# Fitting an antibody to an acidic face of a DUF7336 protein

An acidic protein surface is well served by water, so a binder must replace the hydration it strips away with suitable charges and hydrogen bonds. This site, on the DUF7336 domain-containing protein of *Kiloniella laminariae*, mixes its many carboxylates with exposed strand backbone and scattered hydrophobic side chains.

Target sequence: MRKVYILEHVQEFDEYREIVKTLGVFENEEKARKAIAKLKSMPEFTGSEDGFSISCTIVDNTGWLEGYGEG

Starting antibody Fv: VH: QVQLVETGGGLVQPGGSLRLSCEASEIEIRYLRMTWVRQAPGKGLEWVSLIYGPRRRYLSDSLKGRFTVSRDNSKNTMNLEMNSLRAGDTAVYYCARLQYHGGAWFDVWGQGTTVTVSS VL: AIQLTQSPSSLSASVGDRVTITCQATHDIRGYVNWYQQKPGKAPKLLIYDASYLETGVPSRFSGSGFGTTFTFTISSLQPEDIATYFCHQGLDLIAIFGPGTKVEIK

Modelled complex:
Amino acid sequence: MRKVYILEHVQEFDEYREIVKTLGVFENEEKARKAIAKLKSMPEFTGSEDGFSISCTIVDNTGWLEGYGEG
Amino acid sequence: QVQLVETGGGLVQPGGSLRLSCEASEIEIRYLRMTWVRQAPGKGLEWVSLIYGPRRRYLSDSLKGRFTVSRDNSKNTMNLEMNSLRAGDTAVYYCARLQYHGGAWFDVWGQGTTVTVSS
Amino acid sequence: AIQLTQSPSSLSASVGDRVTITCQATHDIRGYVNWYQQKPGKAPKLLIYDASYLETGVPSRFSGSGFGTTFTFTISSLQPEDIATYFCHQGLDLIAIFGPGTKVEIK
């Protein structure tokens, strides 16, 4: 199975509201980090570097997380 | 490859305090979802906390009010502040990186740091 | 809250044997079970994620399957270096729940 890396930026307004931008999909973590280096100086992201997120997923896989694992 | 190293463990008396740190290599910890997991001697694994993003901080219900999780971007560390320690907090404490597309799983673990709470 | 059980709690087998460990969840967790190996004195190591995907660098003798509430982890041909405790983990949400572990020993 082929892994890919997703770069997102999350802007949080409060506990329940956020905006997520999907910024790209990369073949490895290093390329995603290089993209952040270019993006973090842009006006849209200045002062919000903590909103960048790099994560891994599998090509052709679907799924989602549940909140508060309710019984 | 990303590596995680925990420090700050030691021997402490009941009611005492201790601060653990997890340092990440090769990637900025601010871009990751990071977790503390503990393991009492001879026992299984117990989730402690999760930190990510600008303000997302989660602690196990039984540890709220005594433990706090934080991140220091200048040192590239995740920290666990432990207060009012009890014998039941004796464990090896691991930090781990969380992946979360599809389900959630921990793909990188530190070696752990040992906390002993002795009366 | 979701709870996990594992069976057996321990087992002893010979080199080359097929070993099977079962993880049971109290609620439907779809395919979101992960399996970790923990050798004595060491940190856990991810082997299997999302029920059946093999982590990079993990030998092909390890496999997993299942959906819903019952999950199986298999070592097709036990090796001496496989002496460890094996844990399942539900990955349905961000709050991790672990099984109690299964200790595997060589006869």
């Amino acid at each position: 199975m082929r892994k890919v890396y997703i770069l997102e930026h999350v802007q949080e307004f409060d506990e329940y509201r956020e905006i997520v931008k999907t910024l790209g999909v990369f073949e490895n973590e290093e390329k995603a980090r290089k993209a952040i280096a270019k993006l973090k100086s842009m006006p849209e992201f200045t002062g919000s570097e903590d909103g960048f997120s790099i994560s891994c997923t599998i090509v052709d896989n679907t799924g989602w997380l549940e909140g508060y694992g309710e019984g | 490859q990303v590596q995680l190293v925990e420090t700050g463990g030691g021997l402490v008396q009941p009611g005492g305090s201790l601060r653990l740190s997890c340092e990440a290599s090769e990637i900025e910890i601010r871009y990751l979802r990071m977790t503390w997991v503990r393991q009492a001697p001879g026992k299984g694994l117990e989730w402690v906390s999760l930190i990510y993003g600008p303000r997302r901080r989660y602690l196990s219900d039984s540890l709220k009010g005594r433990f706090t999780v934080s991140r220091d971007n200048s040192k590239n560390t995740m920290n666990l502040e432990m207060n009012s320690l009890r014998a039941g907090d004796t464990a090896v404490y691991y930090c781990a990186r969380l992946q979360y597309h599809g389900g959630a799983w921990f793909d990188v673990w530190g070696q752990g740091t040992t906390v002993t709470v002795s009366s | 809250a979701i709870q996990l059980t594992q069976s057996p709690s321990s087992l002893s087998a010979s080199v080359g044997d097929r070993v099977t460990i079962t993880c049971q969840a109290t609620h439907d967790i779809r395919g979101y079970v992960n399996w970790y190996q923990q050798k004595p004195g060491k940190a856990p190591k991810l082997l299997i994620y999302d029920a059946s995907y093999l982590e990079t660098g993990v030998p092909s003798r390890f496999s997993g399957s299942g959906f819903g509430t019952t999950f199986t982890f298999t070592i097709s041909s036990l090796q001496p270096e496989d002496i460890a405790t094996y844990f399942c983990h539900q990955g349905l949400d961000l709050i991790a729940i672990f099984g109690p572990g299964t200790k595997v020993e060589i006869k």

All structures and binding outcomes here were computed, and none was measured. Residues are numbered sequentially along each chain, with "heavy" and "light" marking those of the antibody. Each mutant was made from, and compared with, the best design so far, called the template.

## 1. Heavy Tyr31→Leu / light Tyr53→Val

This pair brought a large predicted loss. Heavy Tyr31 had rested against target Ile36, Glu49 and Phe52 and hydrogen-bonded to Glu49, while light Tyr53 covered target Met1 and Ile58. The mutant could not be placed reliably on the target, so the effect of each smaller side chain remained unknown.

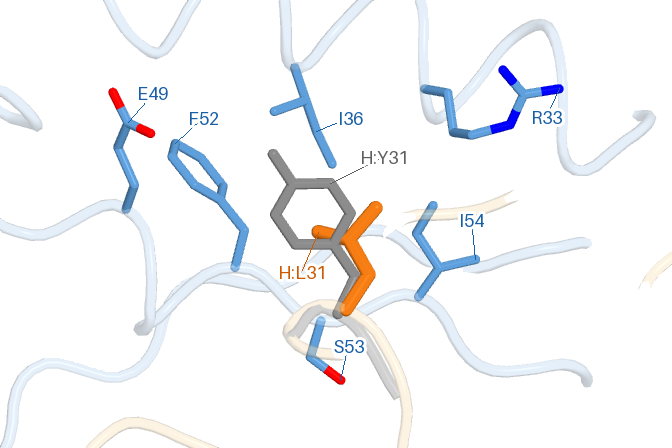
Heavy Tyr31→Leu, with the old side chain in gray, the new in orange, and target residues including Ile36, Glu49 and Phe52 in blue. Throughout, dashed lines are the polar contacts of just the one model drawn; the text goes by what most predictions agree on, which may be fewer bonds.

## 2. Heavy Tyr100→Leu / heavy Gly102→Glu

Predicted binding was sharply reduced. Leucine could not reproduce the tyrosine's hydrogen bonds to target Glu8, Ser53 and Ser55, the glutamate found no lasting partner, and the antibody shifted. Extra negative charge may have been unwelcome on this acidic face, but the two mutations could not be separated.

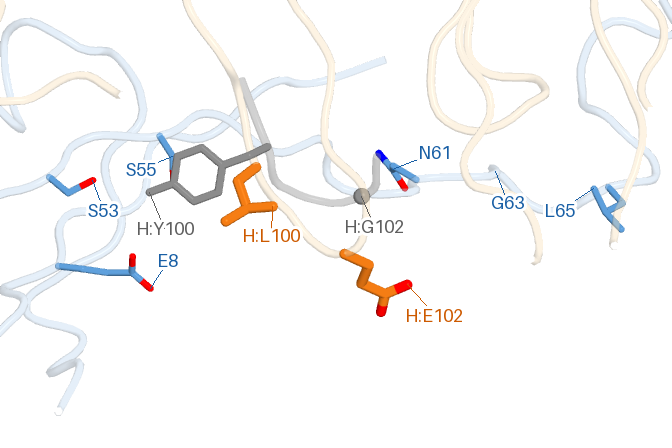
Heavy Tyr100→Leu / Gly102→Glu near target Glu8, Ser53, Ser55 and Asn61.

## 3. Heavy Tyr31→Ile / heavy Gly103→Lys

The mutant was expected to be a much weaker binder. Isoleucine retained contact with target Ile36 and Phe52 but could not hydrogen-bond to Glu49. Although the lysine bonded to target Asn61, nearby heavy Tyr100 let go of target Glu8 and Ser53, suggesting that the loop had rearranged.

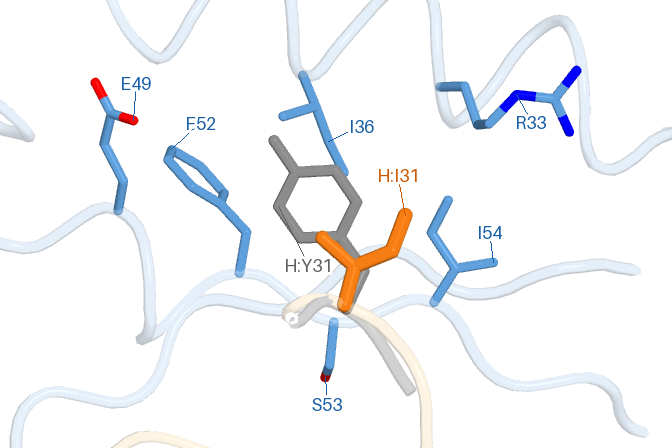
Heavy Tyr31→Ile beside target Arg33, Ile36, Glu49 and Phe52.

## 4. Heavy Arg97→Leu / light Leu94→Ile

The result was a predicted loss. The arginine's salt bridge to target Glu29 disappeared, while the light-chain side chain moved from target Leu65 to Tyr68. Losing a charge pair seemed a likelier cause than exchanging one hydrophobic contact for another.

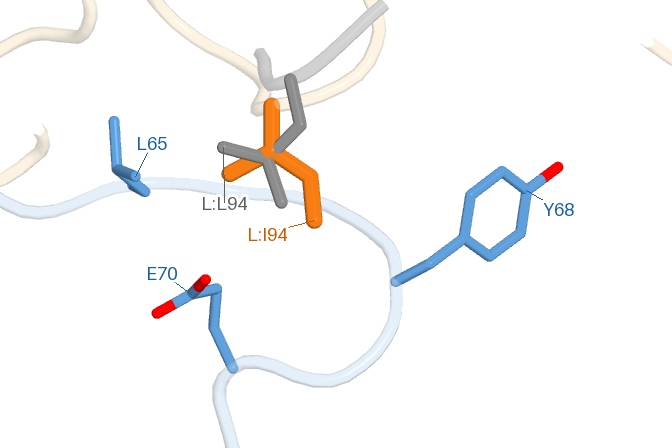
Light Leu94→Ile with target Leu65, Tyr68 and Glu70.

## 5. Heavy Tyr31→Leu / heavy Gly102→Leu

Predicted binding fell steeply. The tyrosine's ring and hydroxyl were removed, and bulk was added where glycine had only skimmed the target loop around Gly63. No dependable complex emerged to explain the result, though both mutants carrying heavy Leu31 had now behaved this way.

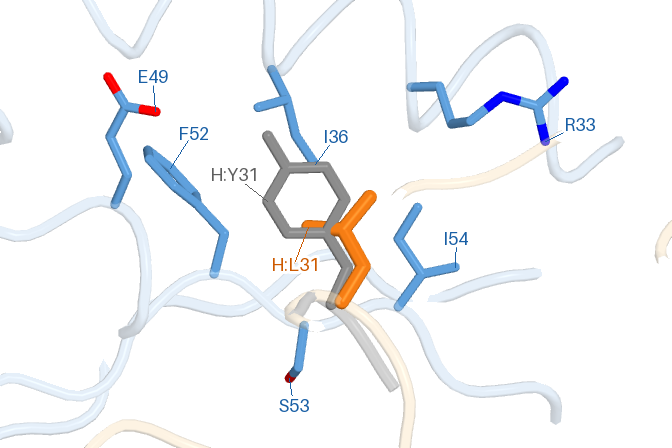
Heavy Tyr31→Leu among target Ile36, Glu49, Phe52 and Ile54.

## 6. Heavy Tyr100→Leu / light Leu92→Phe

This combination was expected to bind more weakly. Heavy Leu100 traded the tyrosine's hydrogen bonds for contact with target Leu65, and heavy His101 lost its bond to target Ser55. Light Phe92 held target Glu66 just as leucine had, partly through its backbone, so suspicion fell mainly on the heavy-chain mutation.

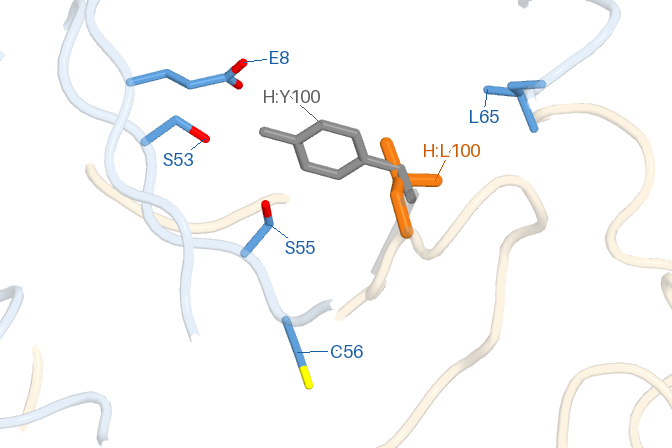
Heavy Tyr100→Leu with target Glu8, Ser53, Ser55 and Leu65.

## 7. Light Tyr32→Phe / light Glu55→Gly

A large predicted loss followed. Phenylalanine lacked the hydroxyl that had bonded to the backbone of target Trp64, and glycine abandoned a salt bridge to target Lys3. Light Arg30 also lost its bond to target Trp64. New hydrogen bonds, including one from light Thr56 to target Lys3, apparently did not compensate.

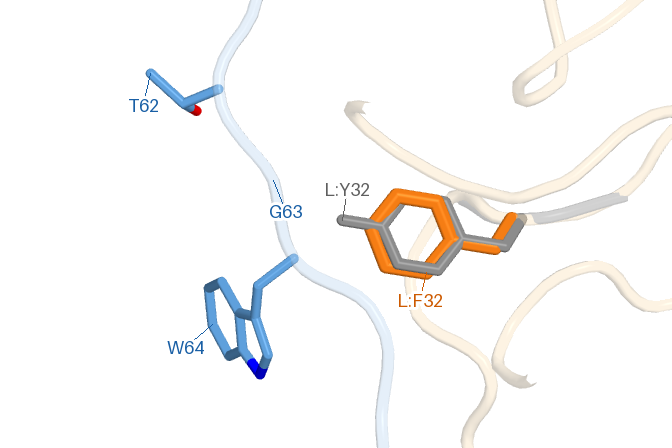
Light Tyr32→Phe beside target Thr62, Gly63 and Trp64.

## 8. Heavy Arg56→Ser / light Asp50→Tyr / light Leu94→Ala

Predicted binding was reduced. Serine gave up the arginine's salt bridges to target Glu12 and Glu18, and alanine no longer reached target Leu65. The new tyrosine lay against target Ile58 and Asn61, but that extra surface seemed insufficient to repay the losses.

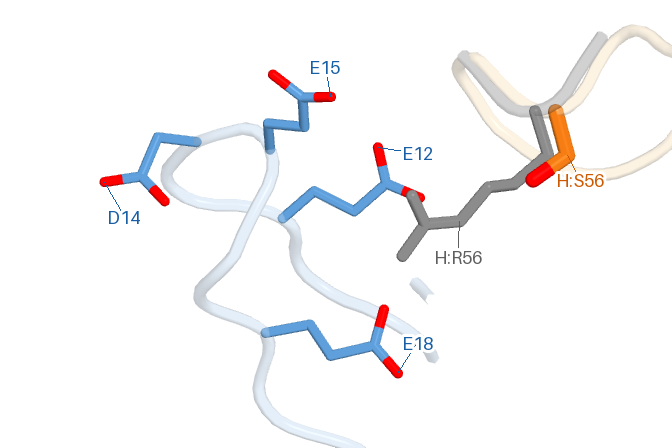
Heavy Arg56→Ser facing target Glu12, Asp14, Glu15 and Glu18.

## 9. Heavy Pro54→Ala / heavy Gly102→Met

The pair gave a predicted gain and became the template. Alanine exchanged proline's packing against target Glu12, Asp50 and Gly51 for a backbone hydrogen bond to Glu12, plausibly using the amide hydrogen that proline lacks. Methionine settled along target Asn61, Thr62 and Gly63, where glycine had offered little. Either mutation could have supplied the benefit.

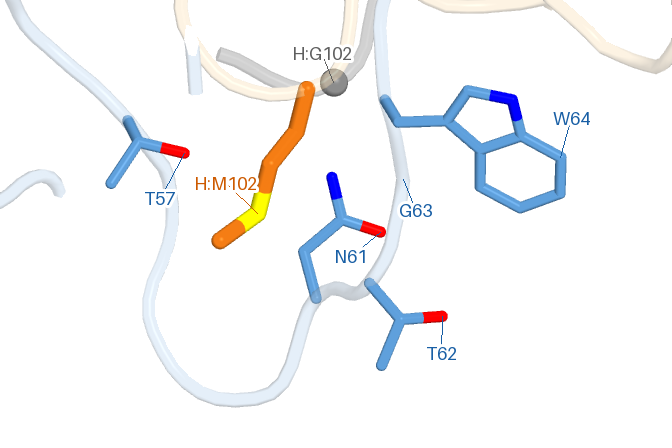
Heavy Gly102→Met alongside target Asn61, Thr62 and Gly63.

## 10. Heavy Met102→Ser / light Tyr49→Val

Predicted binding was improved, and both mutations were carried forward. Serine covered less of the target loop than methionine but added a hydrogen bond to target Thr57. Valine kept contact with target Ile58 and touched Met1 in place of Lys3. Heavy Trp105 now reached target Ile58 and light Asp50 bonded to target Asn61, so the smaller side chains may have let their neighbours approach.

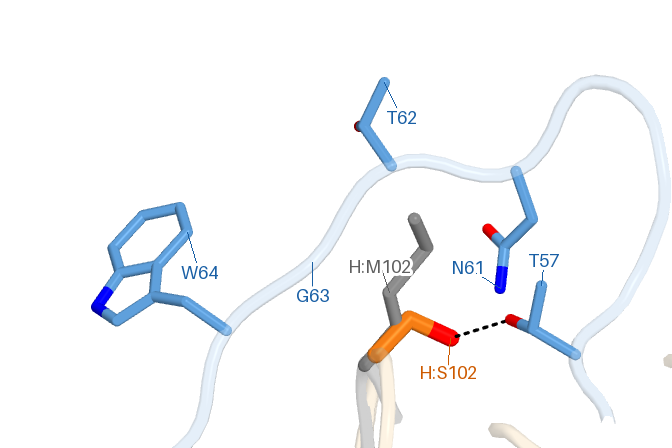
Heavy Met102→Ser near target Thr57, Asn61 and Gly63.

## 11. Heavy Arg30→Ser / heavy Gly53→Asn / heavy Ser102→Gly

This mutant was expected to be a far weaker binder. The arginine's salt bridges to target Glu49 and Asp50 vanished, and heavy Tyr31 also left Glu49. Asparagine added almost no contact, while glycine gave up the bond to target Thr57. Disruption around the acidic pair was a plausible cause, though not an isolated one.

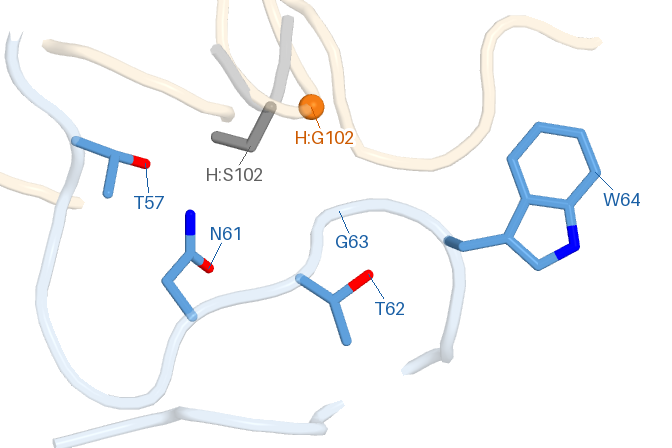
Heavy Ser102→Gly with target Thr57, Gly63 and Trp64.

## 12. Heavy Tyr31→Arg / heavy Arg55→Ala / light Leu92→Tyr

The predicted loss was large. Heavy Arg31 still lay against target Ile36 and Phe52, but bonded to the backbone of Glu49 without forming a salt bridge: opposite charges need suitable geometry to pair. Alanine kept a backbone bond to target Glu12 but lost the arginine's packing there. Light Tyr92 preserved the contacts with target Glu66.

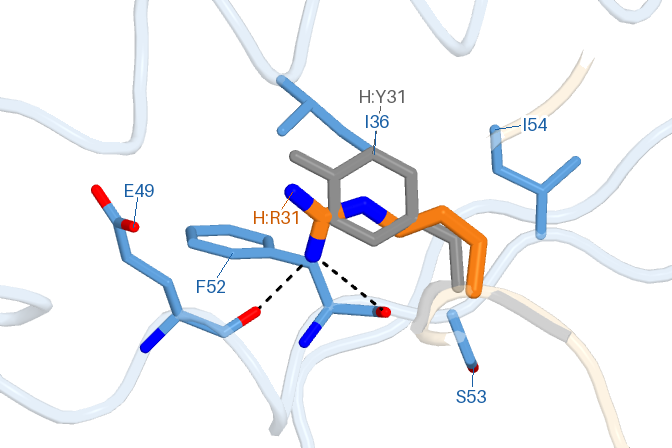
Heavy Tyr31→Arg beside target Ile36, Glu49 and Phe52.

## 13. Heavy Tyr100→Ser / heavy Gly103→Leu

Predicted binding was essentially unchanged, and the template was retained. The tyrosine's hydrogen bonds to target Glu8 and Ser53 were gone, and both new side chains only grazed the target. The contacts did not explain this tolerance, which cautioned against blaming the earlier heavy Leu100 results on those bonds alone.

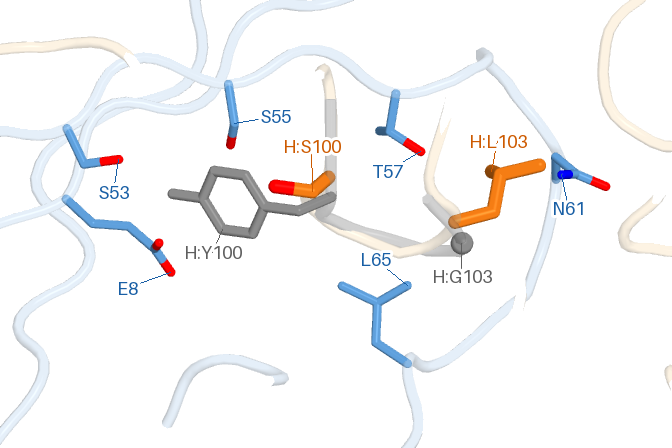
Heavy Tyr100→Ser / Gly103→Leu near target Glu8, Ser55, Thr57 and Leu65.

## 14. Heavy Ser102→Gly / light Tyr32→His / light Asp93→Ser

Expected to be a stronger binder, this mutant became the template. Light Tyr32 had by now been bonding to the backbone of target Thr62; histidine bonded to that of Trp64 and rested on Gly63. Light Ser93 made little contact but removed a negative charge near target Glu66, perhaps easing repulsion.

Glycine surrendered the bond to target Thr57, while heavy Gln99 and Tyr100 gained bonds to target Ser55, and heavy His101 to target Glu8. Its presence here suggested that mutant 11 had suffered mainly from its other mutations.

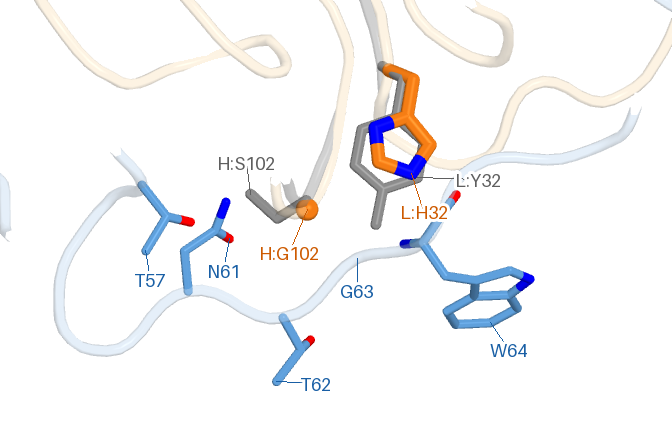
Heavy Ser102→Gly / light Tyr32→His around target Thr57, Thr62, Gly63 and Trp64.

## 15. Heavy Gly53→Thr / heavy Arg56→Ser

These mutations reduced predicted binding. Both new hydroxyls bonded to target Glu12, but the arginine had formed a salt bridge with target Glu18 and reached the backbone of Asp14, Glu15 and Arg17. As in mutant 8, serine seemed a poor substitute for a long cation in this acidic region.

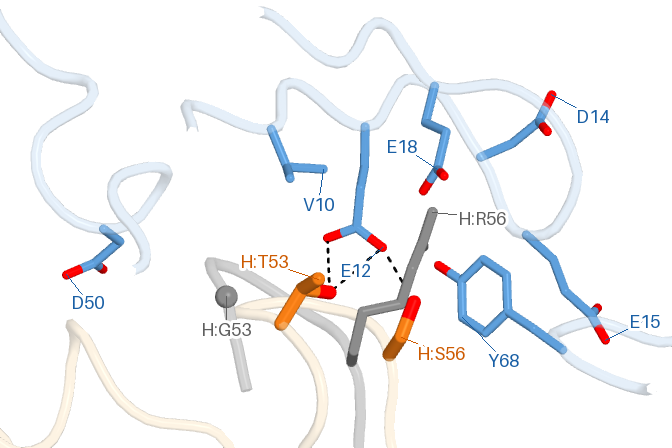
Heavy Gly53→Thr / Arg56→Ser facing target Glu12, Asp14, Glu15 and Glu18.

## 16. Heavy Ala54→Pro / heavy His101→Phe

Predicted binding stayed about level, so neither mutation was kept. Proline regained packing against target Glu12 and Asp50 in place of alanine's backbone bond. Phenylalanine lost histidine's hydrogen bond to target Glu8 but still covered Ile6 and Glu8, suggesting that either ring could fit there.

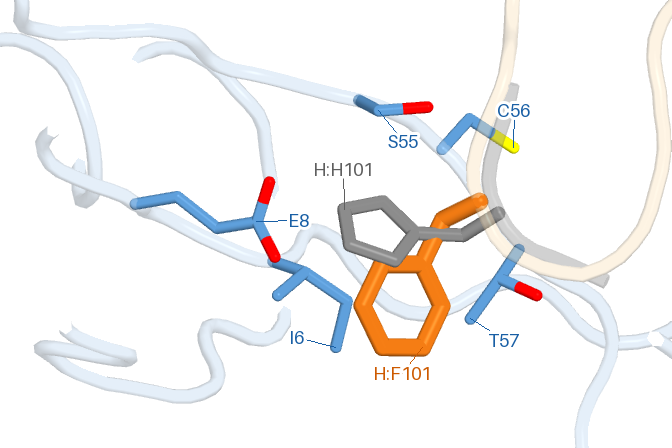
Heavy His101→Phe with target Ile6, Glu8, Ser55 and Thr57.

## 17. Heavy Tyr31→Phe / heavy Tyr52→Val

The outcome was a predicted loss. Phenylalanine preserved the contacts with target Ile36, Phe52 and Ile54 but no longer engaged Glu49. Heavy residue 52 only brushed target Glu12 before and after, which pointed toward the missing hydroxyl at heavy 31, although valine could have acted indirectly.

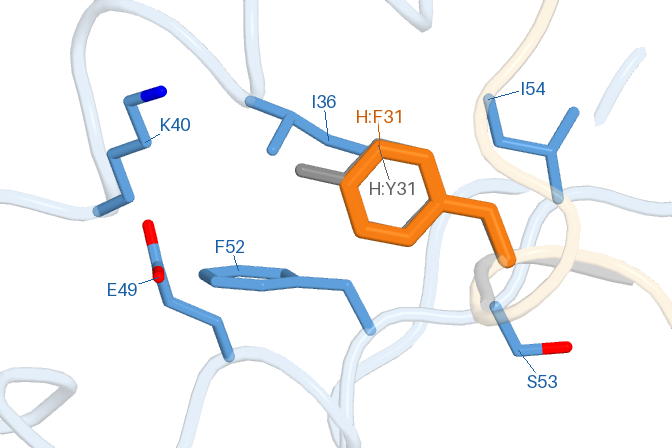
Heavy Tyr31→Phe among target Ile36, Glu49 and Phe52.

## 18. Heavy Tyr31→Phe / heavy Gln99→Thr / heavy Gly103→Ala

This mutant was expected to be a weaker binder. Phenylalanine touched target Glu49 but could not hydrogen-bond to it. Threonine, shorter than glutamine, stayed against target Cys56 but lost the bonds to its backbone and to Ser55. Alanine, like glycine, scarcely met target Leu65. Again, packing seemed unable to replace polar contacts.

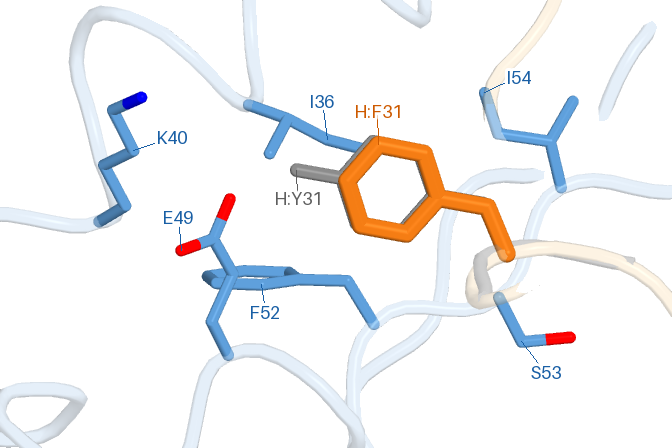
Heavy Tyr31→Phe near target Ile36, Lys40, Glu49 and Phe52.

## What the predictions favor

Mutant 14 was the best design, with predicted binding greatly improved over the start. It carried heavy Pro54→Ala and light Tyr32→His / Tyr49→Val / Asp93→Ser, while heavy position 102 had returned to glycine.

Final design: VH: QVQLVETGGGLVQPGGSLRLSCEASEIEIRYLRMTWVRQAPGKGLEWVSLIYGARRRYLSDSLKGRFTVSRDNSKNTMNLEMNSLRAGDTAVYYCARLQYHGGAWFDVWGQGTTVTVSS VL: AIQLTQSPSSLSASVGDRVTITCQATHDIRGHVNWYQQKPGKAPKLLIVDASYLETGVPSRFSGSGFGTTFTFTISSLQPEDIATYFCHQGLSLIAIFGPGTKVEIK

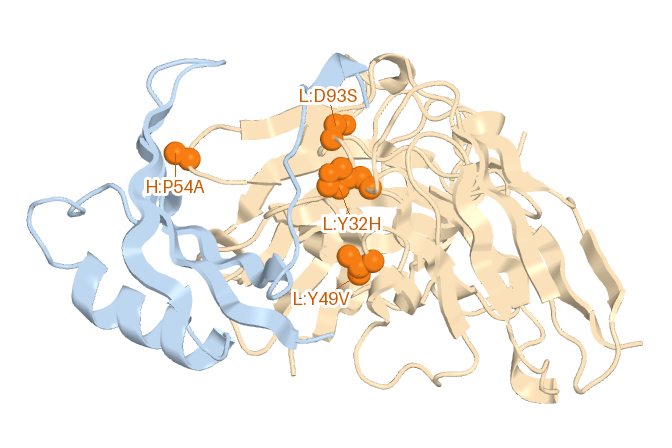
The whole final complex, with the target in pale blue, the antibody in pale orange and side chains that differ from the start as orange spheres.

The predictions favor long, positive side chains opposite the target's carboxylates: heavy Arg30 at target Glu49 and Asp50, heavy Arg55 and Arg56 at target Glu12 and Glu18, and heavy Arg97 at target Glu29. At heavy 31 they favor tyrosine, whose ring met target Ile36 and Phe52 while its hydroxyl reached Glu49. Every mutant replacing one of these residues lost predicted binding, although each also carried other mutations.

Along the target's strands, the favored arrangement has a polar side chain with reach at heavy 99 and a ring at heavy 101. Heavy 100 tolerated serine in one pairing, and the preference at heavy 102 appeared to depend on its neighbours. On the light chain, the predictions favor a hydrogen-bonding ring at 32 for the backbone of target Trp64, a compact hydrophobic residue at 49 against target Met1 and Ile58, glutamate at 55 for target Lys3, and a neutral residue at 93.

The changes to avoid, on this computed evidence, are trimming the salt-bridging side chains, replacing heavy Tyr31, putting leucine at heavy 100, and removing the hydrogen-bond donor at light 32.